# Changing a minibinder against a HIT family protein

The target was a HIT family protein, a family named for its histidine triad motif, and the binder was a helical minibinder of 90 residues.

Target sequence: MCIFCSIVAREIPSEAVYEDEHVLAFLDIMPSAPGHCVVIPKYHAALFHELPPVSAAALGTALVKVSGALIKAMECSCYNIVNNNGPDAGQEVPHIHFHIIPRKAGDGLGYKFSPQNGEELSKIAARIRKCIE

Starting binder sequence: SLKRKKRALKELEKILEKIKKAFEEGKSAKEIKKLQREFAKLAKKNGVDVNSELVDSIDDKRLPLVLLNFMHALGAYRLELRIEKEEAAQ

Predicted structure:
Amino acid sequence: MCIFCSIVAREIPSEAVYEDEHVLAFLDIMPSAPGHCVVIPKYHAALFHELPPVSAAALGTALVKVSGALIKAMECSCYNIVNNNGPDAGQEVPHIHFHIIPRKAGDGLGYKFSPQNGEELSKIAARIRKCIE
Amino acid sequence: SLKRKKRALKELEKILEKIKKAFEEGKSAKEIKKLQREFAKLAKKNGVDVNSELVDSIDDKRLPLVLLNFMHALGAYRLELRIEKEEAAQ
Repeated sequence: MCIFCSIVAREIPSEAVYEDEHVLAFLDIMPSAPGHCVVIPKYHAALFHELPPVSAAALGTALVKVSGALIKAMECSCYNIVNNNGPDAGQEVPHIHFHIIPRKAGDGLGYKFSPQNGEELSKIAARIRKCIE
Repeated sequence: SLKRKKRALKELEKILEKIKKAFEEGKSAKEIKKLQREFAKLAKKNGVDVNSELVDSIDDKRLPLVLLNFMHALGAYRLELRIEKEEAAQ
């Protein structure tokens, strides 16, 4: 059972804020901040890079629309858009989902980012380009 | 301690799997709520933020949203333990 698919099918009620043919956005019932939204493709896939092109295009447009609406409705100017892919990135539900989380100074949310020394950038870039289909 | 937190994580994961299985098997709302209260009680004891009041107040159709919240809370707890382990190793 996929909870997000069940929400799309209206088997589980939700507080939807946006919907089109490919996308549904609704409020998180235990938000990290007031207005915390979840935006999902209706197409069921676990990982973002598995999303078909038509769904990906619709998702990008929806993220813009919902973010713009959220700024106005919550009278905020800052937010994160978070999409976790895979267990090491903190993905707990195997259906693509994006959190839109309003942010304020002092809210206690954050990540530690440390620069790493590694392989030569030109070599890494070449490796990635070879895998782009 | 880190050891106690790891044990708590393991126990919470076991209860979470029971809740998932209960939904899959079509168990009653009463049976599911019992498991969800068990999860919430253990989570609260171990400082895992969940809205335990929601378990008792939410209507039966929205019970899967409580499971969703528990999955998110456990994921956050797992990440916090990983960070603590990395900091302790410095």

The target's site combined a hydrophobic patch (I3, F4, I7, I12, P13, I29, M30 and V93) with a more polar stretch running from P87 through D88 and E92 to H97 and H99. The starting binder met it mainly with its fourth helix.

Every structure and binding outcome here was computed, and none was measured. Each mutant was made from the incumbent, the best design up to that point, and compared with it.

## L to F at position 65, L to A at position 68

The predicted effect of F65 and A68 on binding was roughly null, so the incumbent stayed. Both sat in helix 4, over the hydrophobic patch. F65 kept the target's I7 and I29 and exchanged I12 for F26, while the small A68 held I3 but lost F4 and V93. The binder's F70 also reached the target's M30, so gains and losses in packing may have cancelled.

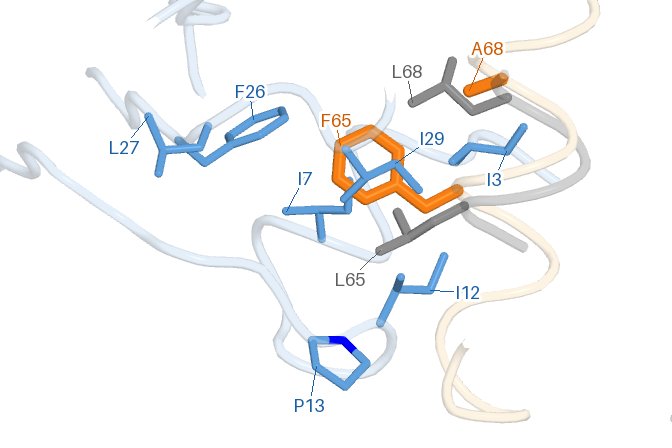
L to F at position 65 and L to A at position 68 near the target's I3, I7, I12, F26 and I29, with old side chains gray, new ones orange and target residues blue. Only one of the repeated predictions is pictured each time, with dashes for its possible hydrogen bonds; the text goes by what most predictions agree on, which may be fewer bonds.

## N to L at position 51, N to L at position 69

With L51 and L69, the binder appeared in the prediction to bind less tightly, and it was set aside. Both asparagines, one in a loop and one in helix 4, had rested against the target's M30. Leucine might seem a natural partner for methionine, but the mutant could not be placed reliably, leaving no contacts to explain the loss.

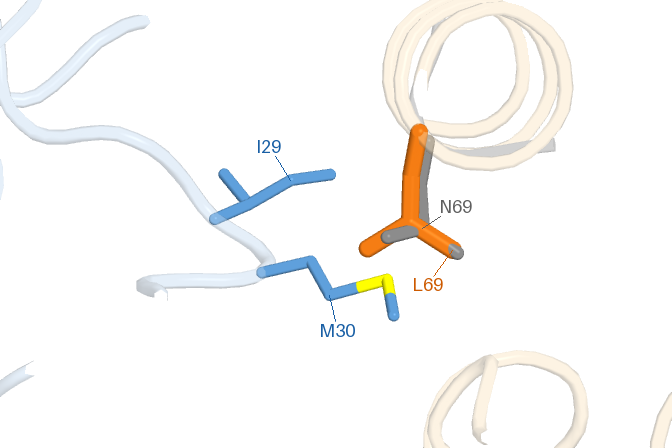
N to L at position 69, with the target's I29 and M30.

## F to D at position 23, M to L at position 71

D23 and L71 seemed to diminish predicted affinity sharply, and no trustworthy complex emerged. The binder's M71 had lain against the target's E92 and V93, where a shorter, branched leucine might fit poorly. F23, in helix 1, had no consistent target contact, but a charge there could have disturbed the binder's own fold.

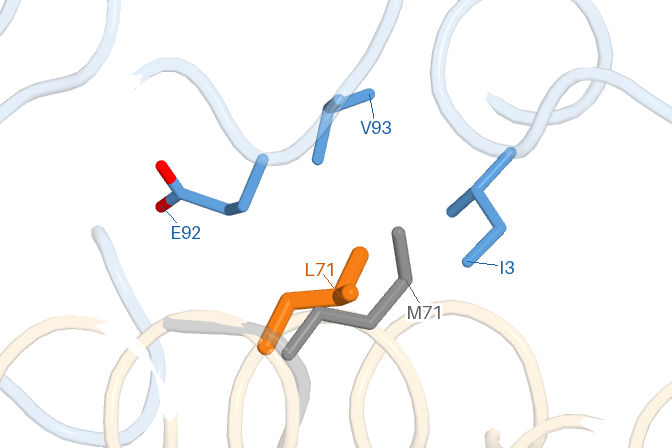
M to L at position 71, laid onto the earlier design's pose, with the target's I3, E92 and V93.

## L to H at position 54, L to P at position 68

For H54 and P68, the computed verdict was a loss, with the binding mode left uncertain. The binder's L54, in helix 3, had covered the target's I29 and M30, and L68 had covered I3, F4 and V93. Histidine brought polarity to a greasy surface, and proline probably distorted helix 4, since it cannot donate a backbone hydrogen bond.

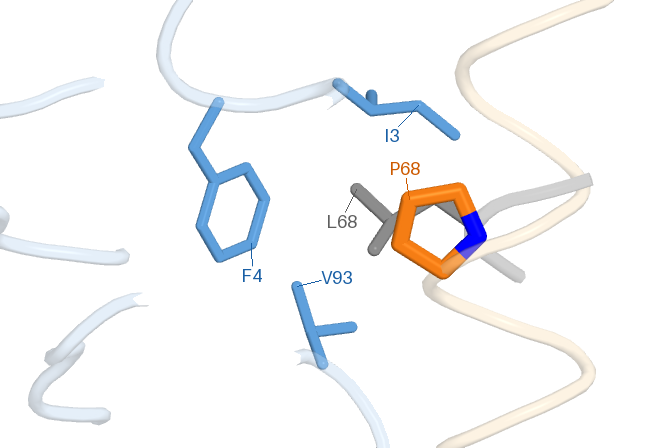
L to P at position 68, with the target's I3, F4 and V93.

## D to N at position 49, H to D at position 72, R to K at position 78

Taking on N49, D72 and K78 brought a predicted improvement in binding, and this mutant became the incumbent. The binder's H72 had only grazed the target's E92, V93, H97 and H99, whereas D72 hydrogen-bonded to both histidines, which can donate to a carboxylate. K78 lay along the target's E92 and formed a salt bridge that R78 had not made.

Loop position 49 stayed out of steady contact, while the binder's P64 picked up the target's I3, and L79 picked up A89 and G90. The new polar pairs were the likeliest source of the gain, though neither was tested alone.

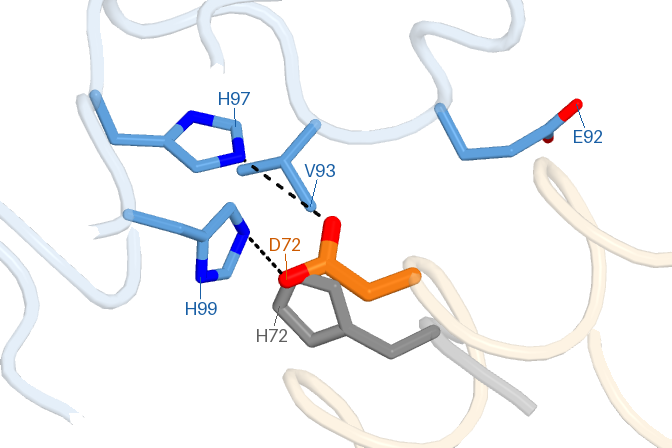
H to D at position 72, with the target's E92, V93, H97 and H99.

## F to M at position 70, D to A at position 72, L to I at position 79

Carrying M70, A72 and I79, the binder was expected to underperform the incumbent badly, and its placement was unreliable. The binder's F70 had only brushed the target's M30, and L79 had sat on A89 and G90. Alanine could not keep D72's hydrogen bonds to the target's H97 and H99, which made it the main suspect among these helix 4 changes.

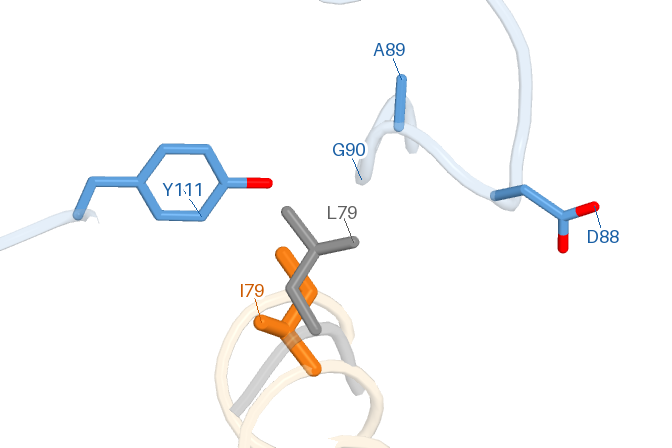
L to I at position 79, with the target's D88, A89, G90 and Y111.

## V to Y at position 66, K to Y at position 78

The predicted effect of Y66 and Y78 was strongly unfavorable. Y66 added the target's I29 to valine's M30 contact, but the binder's L54 lost both, as though the ring had crowded it out. Y78 gave up the E92 salt bridge for a hydrogen bond and packing with the target's D88. The binder's E13 also came near E92, a probable repulsion, and a new bridge from its R62 to the target's E15 did not make up the difference.

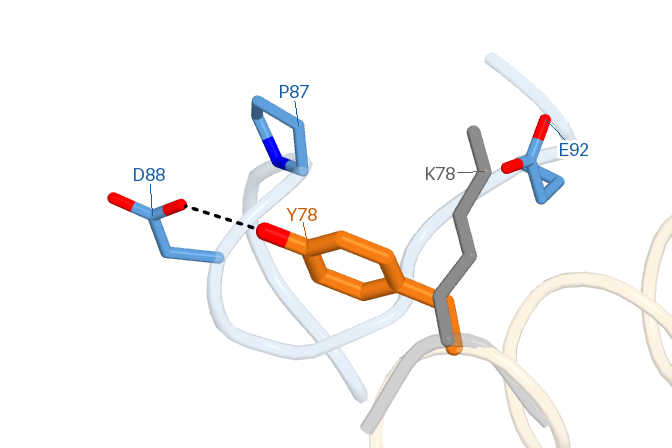
K to Y at position 78, with the target's P87, D88 and E92.

## R to W at position 82, E to V at position 87

With W82 and V87, the modelled binder appeared to hold the target less tightly. Late in helix 4, R82 had lain against the target's D88 and hydrogen-bonded to its backbone, while E87 had paired with the target's K112. Tryptophan made no lasting contact and valine hardly reached K112, so hydrophobic side chains seemed ill suited to this charged edge.

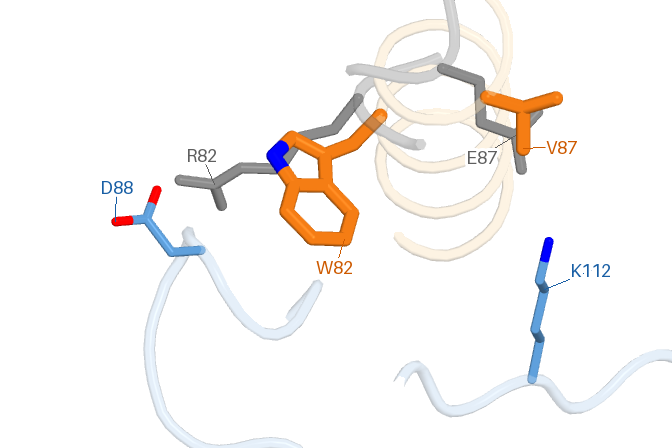
R to W at position 82 and E to V at position 87, with the target's D88 and K112.

## P to N at position 64, R to K at position 82, I to R at position 83

N64, K82 and R83 seemed to reduce computed affinity greatly. N64 still touched the target's I3 and I12, but offered them a polar amide in place of proline's ring. K82 lost the hydrogen bond to the target's D88, and R83 only skimmed Y111 and K112, much as isoleucine had skimmed K112. The binder's R62 bridged to E15, but its D72 came close to the target's D28, probably an unwelcome meeting of two acids.

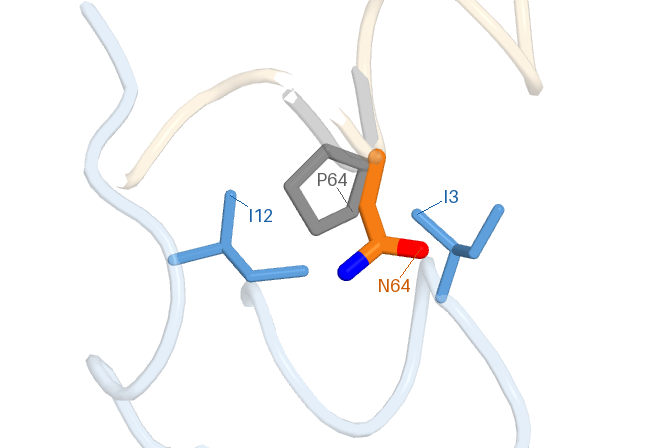
P to N at position 64, with the target's I3 and I12.

## K to R at position 3, L to A at position 54, K to R at position 78

For R3, A54 and R78, the predicted verdict was a loss. Position 3, in helix 1, had no steady contact either way. A54 left the target's I29 and scarcely reached M30, while R78 kept the E92 salt bridge without lysine's packing. The binder's L79 also came off the target's A89 and G90. Thinner packing plausibly explained the result, although R62 again paired with the target's E15.

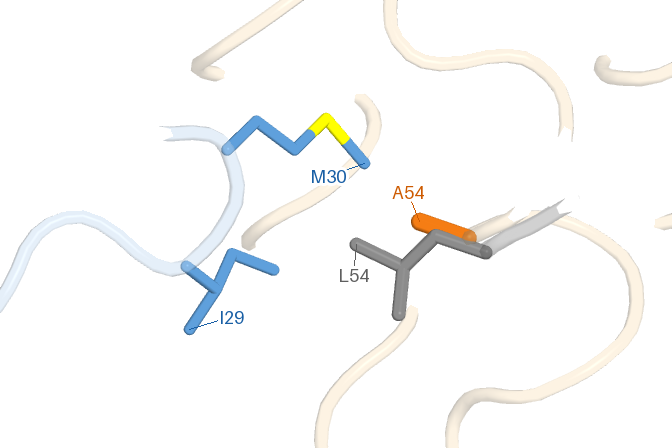
L to A at position 54, with the target's I29 and M30.

## N to V at position 51, R to K at position 82

Adopting V51 and K82 brought essentially no change in predicted binding, and the incumbent was retained. V51 took over the contact with the target's M30, although the binder's V66 lost its own. K82 again fell nearly out of reach of the target's D88. Unless valine compensated, R82's hydrogen bond was dispensable, and K82 was unlikely to explain the earlier large loss alongside N64 and R83.

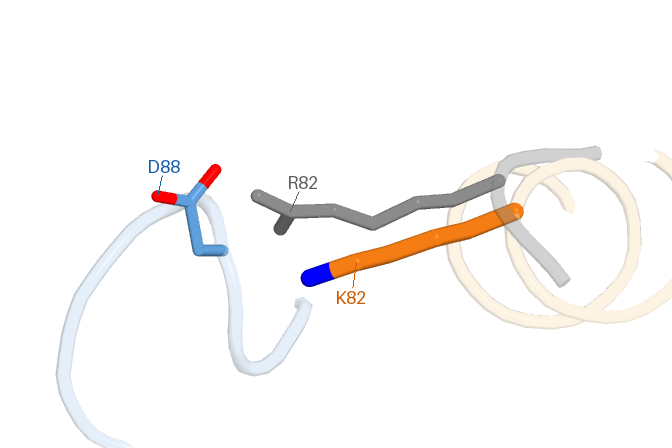
R to K at position 82, with the target's D88.

## L to V at position 54, Y to F at position 77

With V54 and F77 included, the binder was expected to outbind the incumbent, and it took its place. V54 let go of the target's I29 but, unlike alanine, stayed against M30. Position 77, in helix 4, had no steady contact before or after. The binder's R62 gained the salt bridge to E15, but that had also appeared in three losing mutants, so the contacts did not clearly explain the gain.

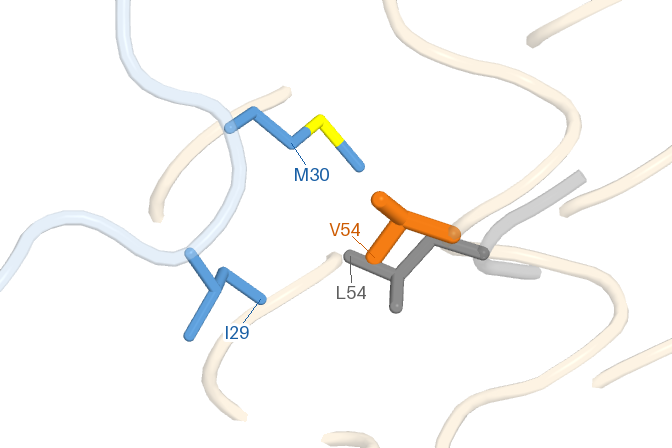
L to V at position 54, with the target's I29 and M30.

## N to Q at position 69, L to Q at position 79

The computed effect of Q69 and Q79 was unfavorable. Q69 kept the target's M30, added I29 and hydrogen-bonded to D28, while Q79 kept A89 and G90 and bonded to the D88 backbone. The contacts alone did not account for the loss. Perhaps the new bonds failed to repay the cost of ordering two flexible amides and stripping away their water.

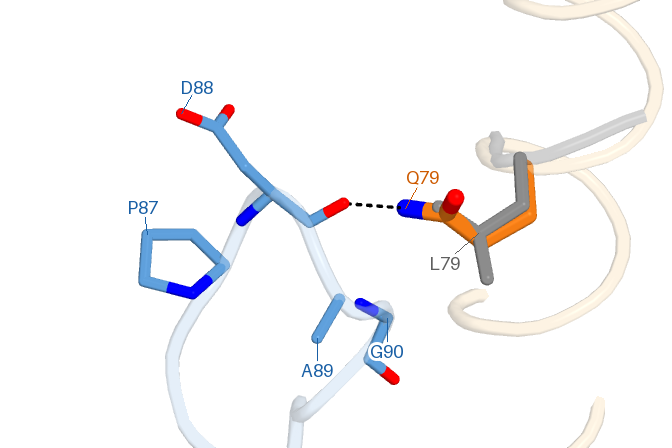
L to Q at position 79, with the target's P87, D88, A89 and G90.

## N to S at position 51, L to Y at position 79

With S51 and Y79, the binder appeared in the prediction to bind about as tightly, so neither was kept. S51 still met the target's M30, Y79 held A89 but lost G90, and the binder's D72 added packing against H97. Both positions seemed to allow some latitude in size.

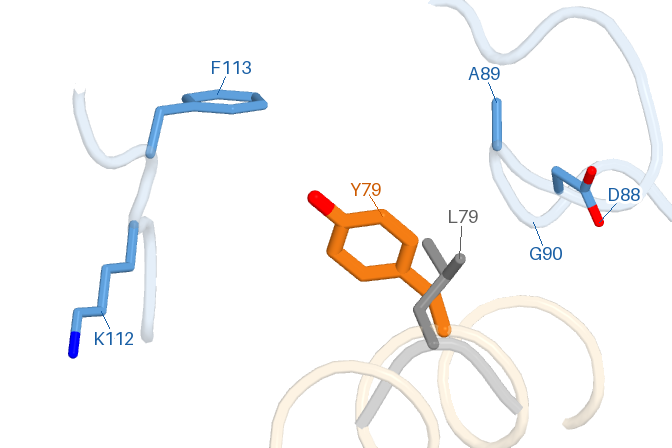
L to Y at position 79, with the target's D88, A89, G90, K112 and F113.

## N to D at position 51, L to F at position 65, M to S at position 71

D51, F65 and S71 seemed to weaken predicted affinity severely, leaving no dependable model of the complex. F65 had been tolerated over the hydrophobic patch before, albeit beside A68. Suspicion therefore fell more on the charge placed by the target's M30, and on serine, probably too short to replace methionine against E92 and V93.

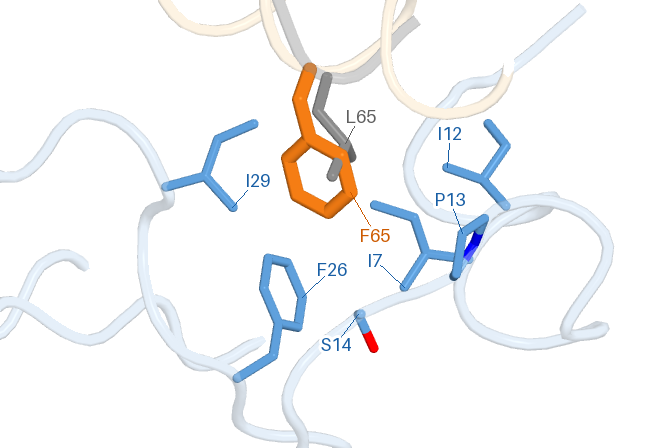
L to F at position 65, with the target's I7, I12, F26 and I29.

## L to F at position 68, M to Q at position 71, E to Q at position 87

For F68, Q71 and Q87, the modelled verdict was a loss. F68 kept the target's F4 and V93, left I3 and reached V38 and H97. The binder's D72 lost its hydrogen bond to H97, possibly because the ring intruded. Q71 preserved methionine's contacts and bonded to the target's E92 backbone, while neutral Q87 gave up the salt bridge to K112.

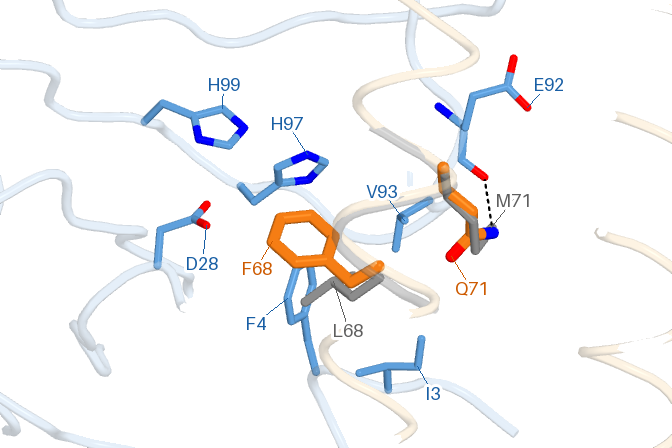
L to F at position 68 and M to Q at position 71, with the target's I3, F4, E92, V93 and H97.

## L to V at position 79, I to R at position 83

Taking on V79 and R83 gave a predicted improvement in binding, and the mutant became the incumbent. V79 kept the target's A89 and lost G90, while R83 put a positive charge near the target's K112, which isoleucine had hardly touched. Less packing and a like-charge approach did not explain a gain. Arginine may simply have suited an exposed helical position better.

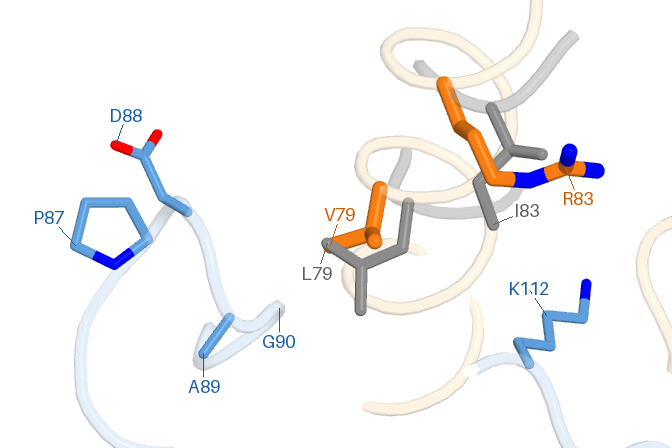
L to V at position 79 and I to R at position 83, with the target's D88, A89, G90 and K112.

## The final design

That last mutant was the best overall, with a confidently modelled interface and far better predicted binding than the start. It carried N49, V54, D72, F77, K78, V79 and R83.

Final binder sequence: SLKRKKRALKELEKILEKIKKAFEEGKSAKEIKKLQREFAKLAKKNGVNVNSEVVDSIDDKRLPLVLLNFMDALGAFKVELRREKEEAAQ

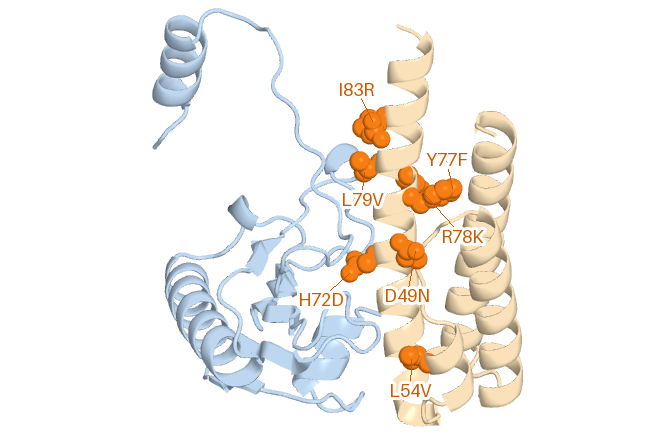
The whole final complex, with the target pale blue, the binder pale orange and side chains that differ from the start as orange spheres.

## What this target wants from a binder

The predictions favored a helix laying nonpolar side chains across the target's hydrophobic patch: the binder's P64, L65, L67 and L68 over I3, F4, I7, I12, I29 and V93, with N51, V54, V66 and N69 around M30. They also favored methionine at position 71 against the target's E92 and V93, since every mutant replacing it fared worse.

On the polar side, they favored aspartate at position 72 for the target's H97 and H99, and lysine at position 78 for E92. Valine at position 79 sufficed against the target's A89. The binder's R62 paired with E15 and R82 with the D88 backbone, though neither pairing looked decisive.

The predictions argued against proline at position 68, a polar residue at 64, tyrosine at 66 or 78, alanine at 54 or 72, and removing the acid at 87, although its bridge to the target's K112 was not among the final contacts. Extra hydrogen bonds were no guarantee of a gain. Because every mutant combined changes, these preferences remained inferences about the individual positions.